# Substitutions in a nanobody against a bacterial dehydrogenase

The target is a bacterial NAD(P)-dependent dehydrogenase of the short-subunit alcohol dehydrogenase family.

Target sequence: MKTLTVIITGASTGIGRAIAALFLEQGHNVVINAAHENNLITAFNELGLHHQLAMVAGDISNISTGKLLVETAVARFGAVDVLVNNAGIFEAKPFLEVDEAYLDRFLNINLKGTFFTTQAAIT

Starting nanobody, numbered sequentially along the chain: QVQLVESGGGLVQAGGSLRLSCAASRRTGSIVIMAWFRQAPGKEREFVAKITSGGSSTTYGDSVKGRFTISRDKGKNTVYLQMDSLKPEDTAVYYCAAELFEGRVFVPGEEYYWGQGTQVTVSS

Structure prediction before any mutation:
């Protein structure tokens, strides 16, 4: 079975972390990402299998985060085979209470972050 | 960066026990992993044990598994190596090491900070 190198955004908790654990258990290499350093370190330590694992802190809405993720995966593991665009935010808010800052944050993480992370991974 | 200081080394008879300590200070990043390595005369430095900063995971080298235990104090920057059933081949300088998350990227095994080492001698 070919060993894959997988980048997973938003991987410190929840579904992203569970996906990371499954890829690691199957013998694959994983680079995990999250915006908050402390949560990322906790996930990294609890996931184990550290010879298969690296981490990159940063908000995917920042274009440099996707570039750094790809650079790290290539430098450490030699490839990028899978990108899991899991990072995102969801908060239910009454439609009339949404202001521009809230909407911009949602768009910047969920749409812009996904776009540029994917762009970096394809190159 | 971090300063690591080992203590607890010494001379012990085969079958005996020692407990090594490593204190970390002057830290500028987050400690992710703390570890013990050893180097016997004329040999390459050998991995002994490692522990995650939260204590959730430990790993041991094959030659010490079942005899050595790595642990840490919660709330202190101190890691311990309990060495039981010591053998003459355990004679070495034991080094404390740490891996830190100092920027945006952490890759295990790439950058270690090292202590000065403490001598452990096991007589037959």
């Amino acid at each position: 079975m070919k060993t894959l190198t997988v980048i997973i955004t938003g991987a410190s908790t929840g579904i992203g972390r569970a996906i990371a654990a499954l890829f690691l258990e199957q013998g694959h290499n994983v680079v995990i990402n999250a915006a908050h350093e402390n949560n990322l370190i906790t996930a990294f330590n609890e996931l184990g299998l550290h010879h298969q694992l690296a981490m990159v802190a940063g908000d995917i809405s920042n274009i440099s985060t996707g570039k750094l993720l790809v650079e790290t995966a290539v430098a450490r593991f030699g490839a990028v085979d899978v990108l899991v665009n899991n990072a995102g935010i969801f908060e239910a808010k009454p439609f009339l209470e949404v202001d521009e800052a809230y909407l911009d944050r949602f768009l910047n993480i969920n749409l812009k972050g996904t776009f540029f992370t994917t762009q970096a991974a394809i190159t | 960066q971090v300063q690591l200081v080992e203590s607890g080394g010494g001379l012990v008879q085969a079958g005996g026990s020692l407990r090594l300590s490593c204190a970390a200070s002057r830290r500028t990043g987050s400690i992710v992993i703390m570890a013990w390595f050893r180097q016997a005369p004329g040999k390459e430095r050998e991995f002994v044990a490692k522990i995650t900063s939260g204590g959730s995971s430990t790993t041991y080298g094959d030659s010490v598994k079942g005899r050595f235990t790595i642990s840490r104090d919660k709330g202190k920057n101190t890691v311990y190596l309990q060495m039981d059933s010591l053998k003459p081949e355990d004679t070495a300088v034991y080094y404390c090491a740490a891996e830190l998350f100092e920027g945006r990227v952490f890759v295990p095994g790439e950058e270690y900070y090292w202590g000065q080492g403490t001598q452990v001698t096991v007589s037959s």

All structures and outcomes described here are computed predictions, and none has been measured.

1. The first mutant combines G54D in the binder's CDR2 with R104G in CDR3, and it ranks higher than the starting design. D54 rests against target N45, which the glycine only grazes. G104 keeps the main-chain hydrogen bond with target A57 but gives up the arginine's other hydrogen bonds to A57, S64 and T65, along with its packing on L68. Those side-chain contacts appear dispensable, although the gain cannot be assigned to either substitution alone. Both enter the running best.

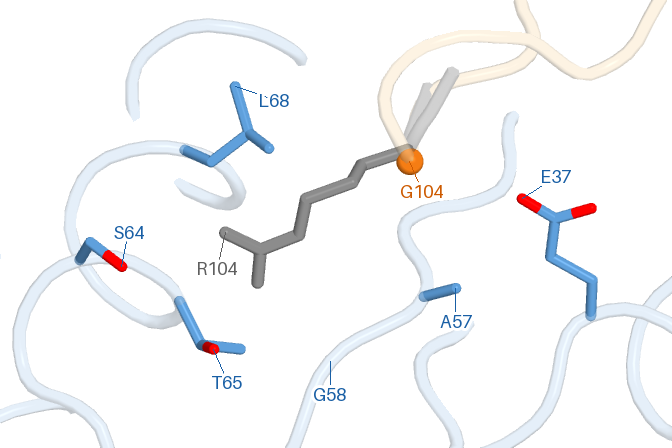
R104G beside target E37, A57, G58, S64, T65 and L68, with the old side chain in gray, the new one in orange and target residues in blue. These views use one predicted model apiece and draw its polar contacts as dashes; the description keeps to bonds found in a majority of the models.

2. With F101H in CDR3, predicted affinity falls sharply. In the running best, binder F101 lies against target E37, L40 and I41 on a helix and M55 and A57 on a strand. The mutant has no reliably modelled pose, which suggests that the smaller, more polar histidine ring is a poor match for this largely hydrophobic patch. F101 stays.

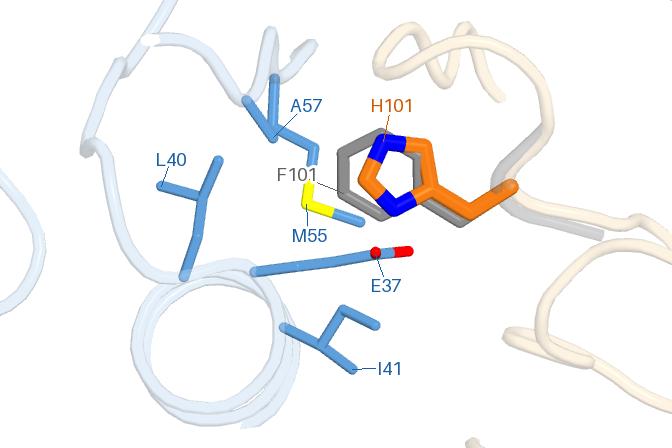
F101H with target E37, L40, I41, M55 and A57.

3. The F101R mutant scores far below the running best. It cannot be placed on the target with confidence, so there are no new contacts to compare. Arginine would bring a flexible, charged side chain among target L40, I41 and M55, where shedding its bound water is probably costly. The substitution is dropped.

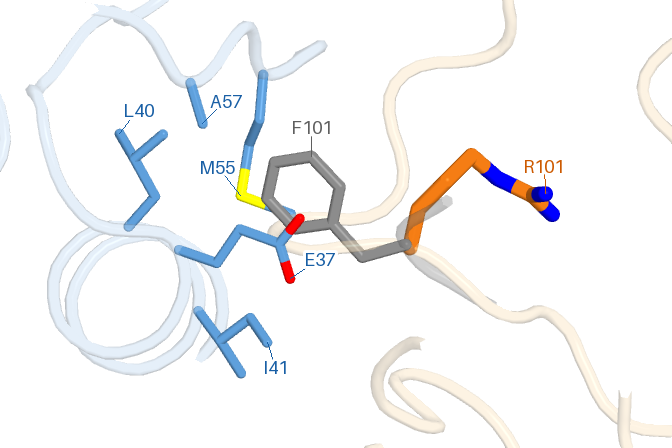
F101R laid onto the earlier design's pose, near target E37, L40, I41, M55 and A57.

4. F101Y is predicted to destabilize the complex severely. Tyrosine keeps the aromatic ring and adds only a hydroxyl, yet the binding pose again becomes uncertain. The site between the target's helix and strand may have neither room nor a hydrogen-bond partner for that group. The binder keeps phenylalanine.

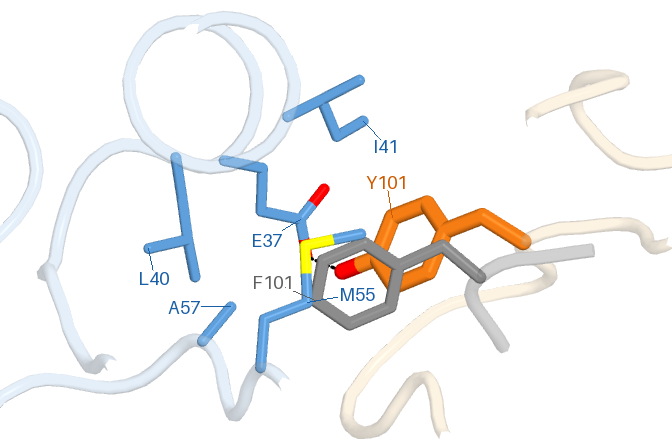
F101Y among target E37, L40, I41, M55 and A57.

5. In CDR2, T52E makes predicted affinity decrease steeply. Threonine only brushes target N45 and H50, whereas glutamate packs against both and hydrogen-bonds to H50. Binder P108 also gains a backbone hydrogen bond to target R76. These added contacts do not explain the loss; one possibility is that a long, charged side chain costs more to accommodate here than its contacts repay. The running best is unchanged.

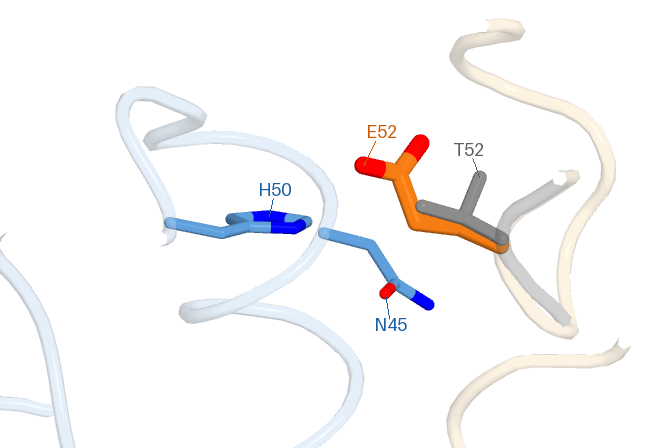
T52E beside target N45 and H50.

6. The CDR3 mutant F101P ranks far lower than the running best and is discarded. No dependable pose emerges. Proline removes the ring that covers target L40, I41 and M55, and it also restricts the loop's backbone. Together with the histidine, arginine and tyrosine mutants, this points to a need for a large, wholly nonpolar side chain.

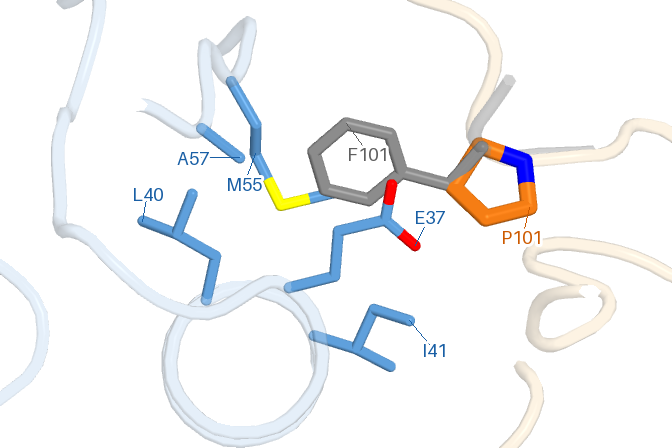
F101P superimposed on the earlier design's pose, with target E37, L40, I41, M55 and A57.

7. I33F in CDR1 leaves predicted affinity about the same. Isoleucine touches target F44, and phenylalanine keeps that contact while also reaching H50. Meanwhile, neighboring binder V32 loses its contact with target I41, so gain and loss may cancel. The position seems to tolerate a larger hydrophobic group, but I33 is retained.

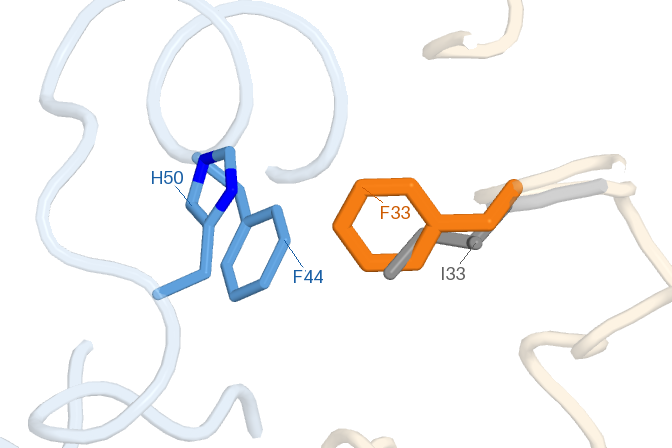
I33F next to target F44 and H50.

8. Predicted affinity decreases with V105L in CDR3. Valine sits against L68 on a target helix, while leucine meets T72, one turn further along, instead. The shorter, beta-branched valine probably fits this surface better, even though both side chains are hydrophobic. V105 stays.

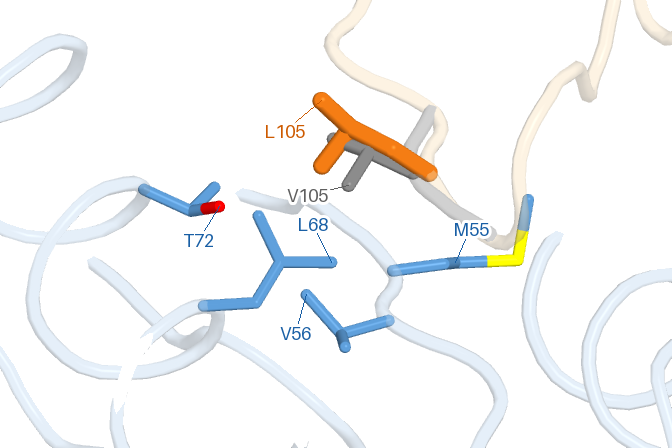
V105L with target M55, V56, L68 and T72.

9. With T52N in CDR2, predicted affinity rises. Where threonine makes only glancing contact, asparagine packs against target N45 and the loop residue L49. Binder I33, K50 and S57 also gather against L49, while binder P108 leaves target F44 and H50. The contrast with T52E suggests that a compact, neutral amide suits this position, perhaps by letting the surrounding residues settle around L49. T52N joins the running best.

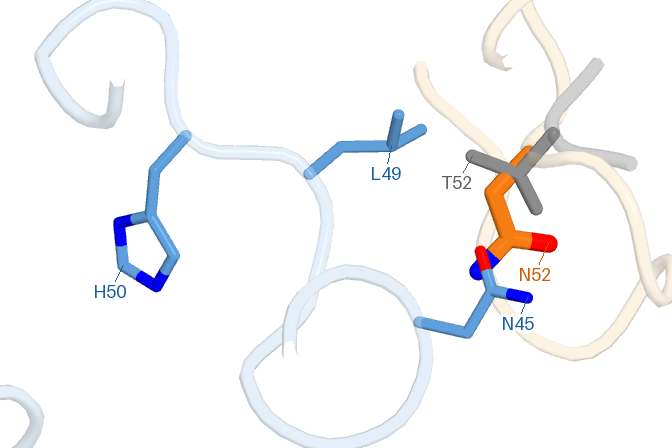
T52N beside target N45, L49 and H50.

10. A mutant pairing I33R in CDR1 with S57H in CDR2 scores below the running best. R33 still touches target F44 but no longer L49. H57 trades the serine's packing and hydrogen bond at target L49 for contacts with G48 and H50 and a hydrogen bond to the N45 backbone. Binder K50 and N52 lose L49 as well. Breaking up this cluster is a plausible cause, though the effects of the two substitutions cannot be separated. Neither is kept.

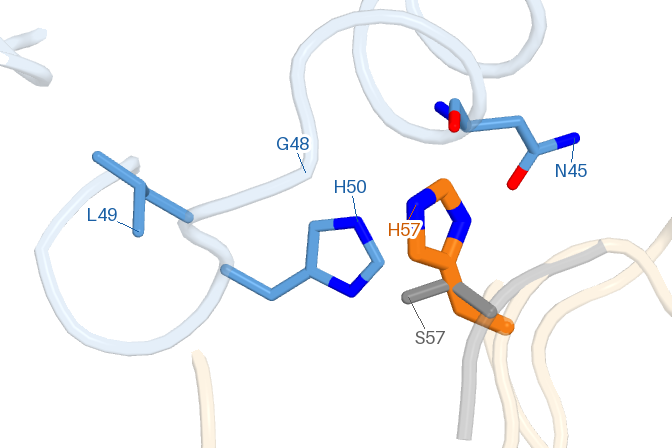
S57H with target N45, G48, L49 and H50.

11. F106I in CDR3 is predicted to destabilize the complex greatly. Binder F106 lies on target F44 and M55 and forms a main-chain hydrogen bond with M55. Isoleucine touches both residues and A54 too, but the hydrogen bond disappears and the pose shifts. Binder S30 loses its hydrogen bond to target E37, and binder V32 and I33 part from target F44 and L49, respectively. Branching so near the backbone may hinder pairing with the target strand. F106 is retained.

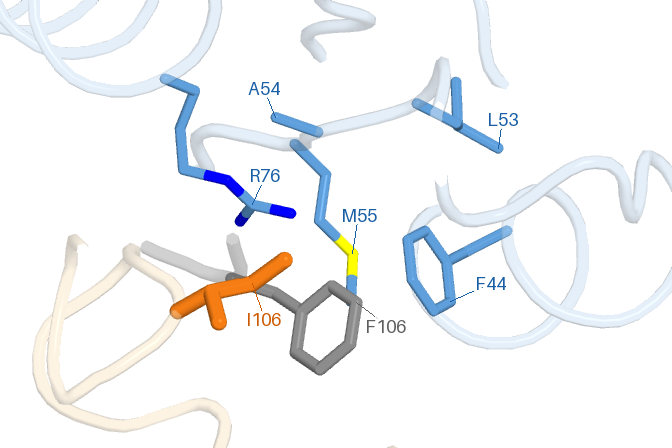
F106I among target F44, L53, A54, M55 and R76.

12. When V32Q in CDR1 is combined with V105Q in CDR3, the mutant ranks far lower. In the running best, V32 contacts target I41, F44 and M55, and V105 contacts target L68. With the glutamines, no pose can be trusted. Longer, polar side chains probably suit these hydrophobic surfaces poorly, but either substitution could account for the result. Both valines stay.

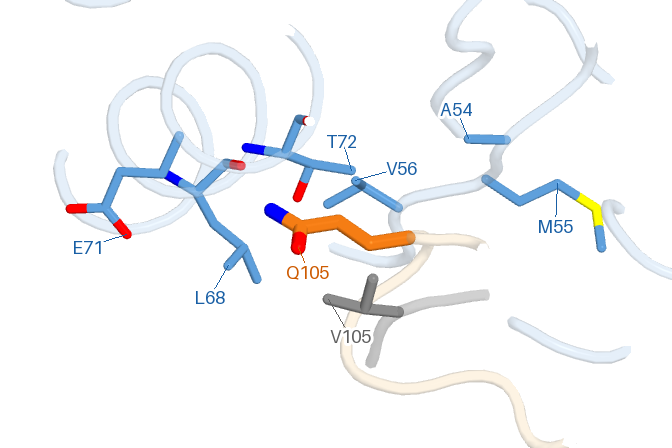
V105Q laid onto the earlier design's pose, near target A54, M55, V56, L68, E71 and T72.

13. Predicted affinity increases with E111K in CDR3. Neither glutamate nor lysine makes a persistent contact with the target, so direct contacts offer no explanation. The charge reversal might act through longer-range electrostatics or through the shape of the loop. E111K is carried into the running best.

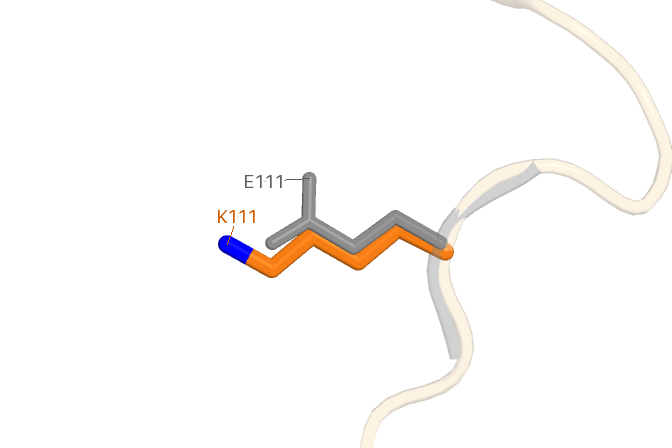
E111K, with no target residue near enough to be drawn.

14. The CDR1 mutant V32Y scores far below the running best. Valine fits against target F44 and M55, the same residues that binder F106 touches, whereas the tyrosine mutant has no well-defined pose. A bulky ring with a polar tip may crowd this shared site. The earlier mutant containing V32Q also fits a preference for something small and nonpolar, and V32 is kept.

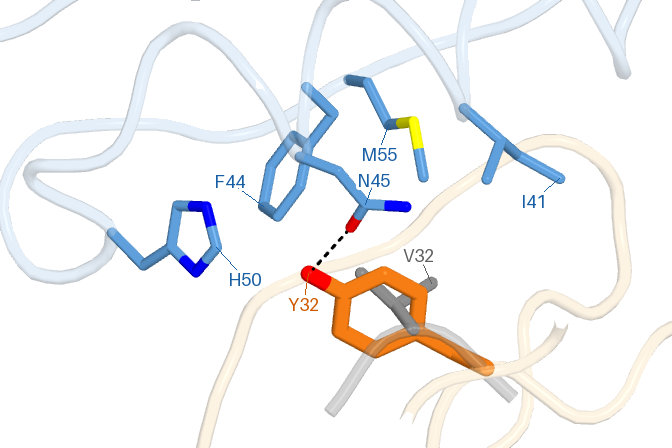
V32Y with target I41, F44, N45, H50 and M55.

15. With F106M in CDR3, predicted affinity falls. Methionine preserves the packing on target F44 and M55 and the main-chain hydrogen bond, although binder I33 and K50 lose target L49. An unbranched chain may permit the backbone pairing that isoleucine disrupts, which would explain the milder loss, while still filling the site less well than a flat ring. The running best keeps F106.

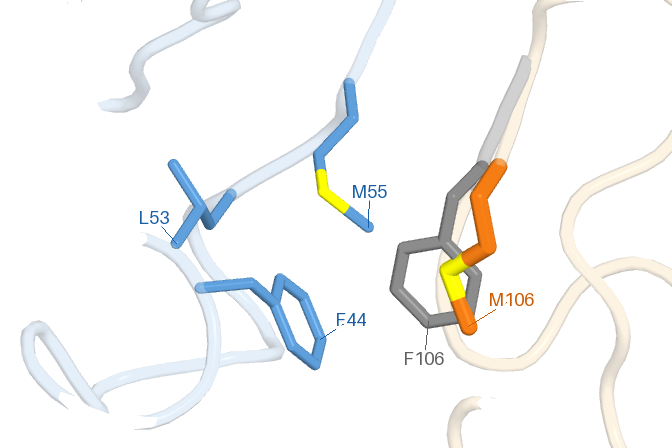
F106M beside target F44, L53 and M55.

16. The mutant carrying D54G in CDR2 and G104L in CDR3 ranks lower than the running best. Restoring glycine at position 54 leaves almost no contact with target N45. L104 keeps the main-chain hydrogen bond with target A57 and adds packing on A57 and L68, but binder F101 loses A57 and binder P108 loses target H51 and A54. The cost could come from removing the aspartate, from leucine displacing its neighbors, or from both. Neither substitution is adopted.

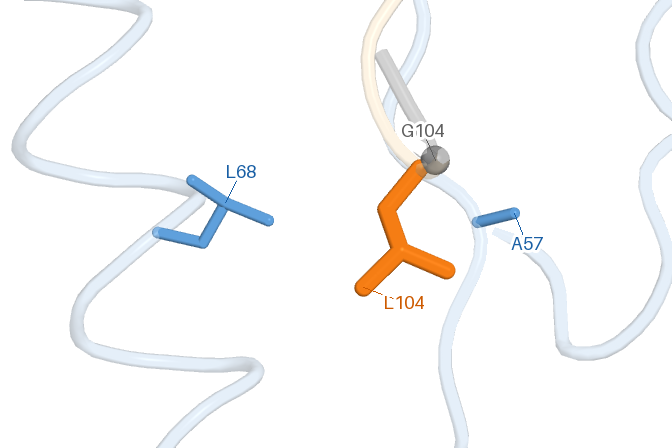
G104L next to target A57 and L68.

17. T58F in CDR2 together with G104T in CDR3 scores about level with the running best. Binder position 58 only skims target L49 with either side chain, and T104 makes the same main-chain hydrogen bond with target A57 as glycine. That bond persists with arginine, glycine, leucine and threonine, suggesting that position 104 contributes mainly through its backbone. The pair is not carried forward.

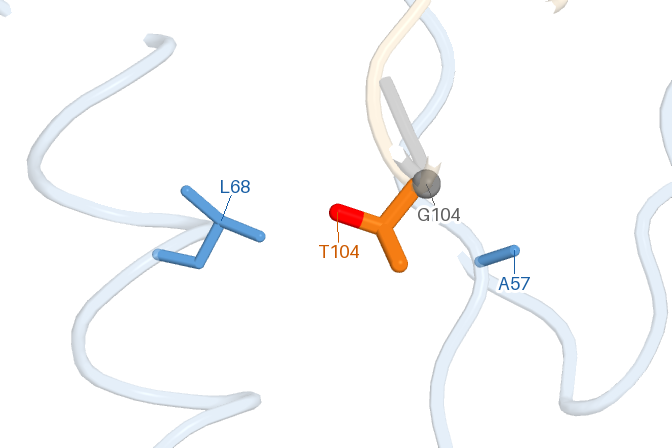
G104T next to target A57 and L68.

The best design overall carries T52N, G54D, R104G and E111K. It ranks far higher than the starting nanobody, and its interface is predicted with confidence.

Final sequence: QVQLVESGGGLVQAGGSLRLSCAASRRTGSIVIMAWFRQAPGKEREFVAKINSDGSSTTYGDSVKGRFTISRDKGKNTVYLQMDSLKPEDTAVYYCAAELFEGGVFVPGEKYYWGQGTQVTVSS

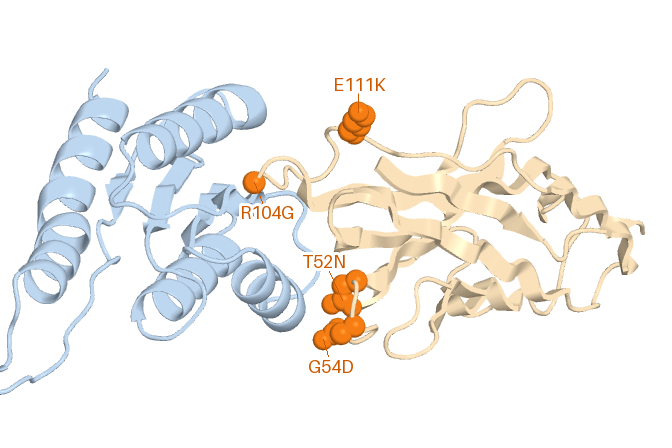
The whole final complex, with the target in pale blue, the binder in pale orange and the side chains that differ from the start as orange spheres.

Against this target, the predictions favor a closely fitted hydrophobic center. Binder F101 covers target L40, I41, M55 and A57, while binder F106 and V32 share target F44 and M55. Phenylalanine is preferred over every replacement tried at 101 and 106, and a compact valine is preferred at 32 and at 105, which meets target L68. Binder position 33 accepts either isoleucine or phenylalanine. Main-chain hydrogen bonds from binder 104 and 106 tie CDR3 to target A57 and M55, and glycine is sufficient at 104.

Around this center, the predictions favor short polar side chains: binder S30 at target E37, binder N52, S53 and D54 at target N45, and binder S57 at target L49. They also prefer lysine to glutamate at binder position 111, despite its lack of steady contact. They disfavor polar groups or proline at 101, beta-branching at 106, bulky or polar residues at 32, glutamate at 52, and changes that loosen the cluster around target L49. Extra contacts alone are no sign that predicted affinity will rise.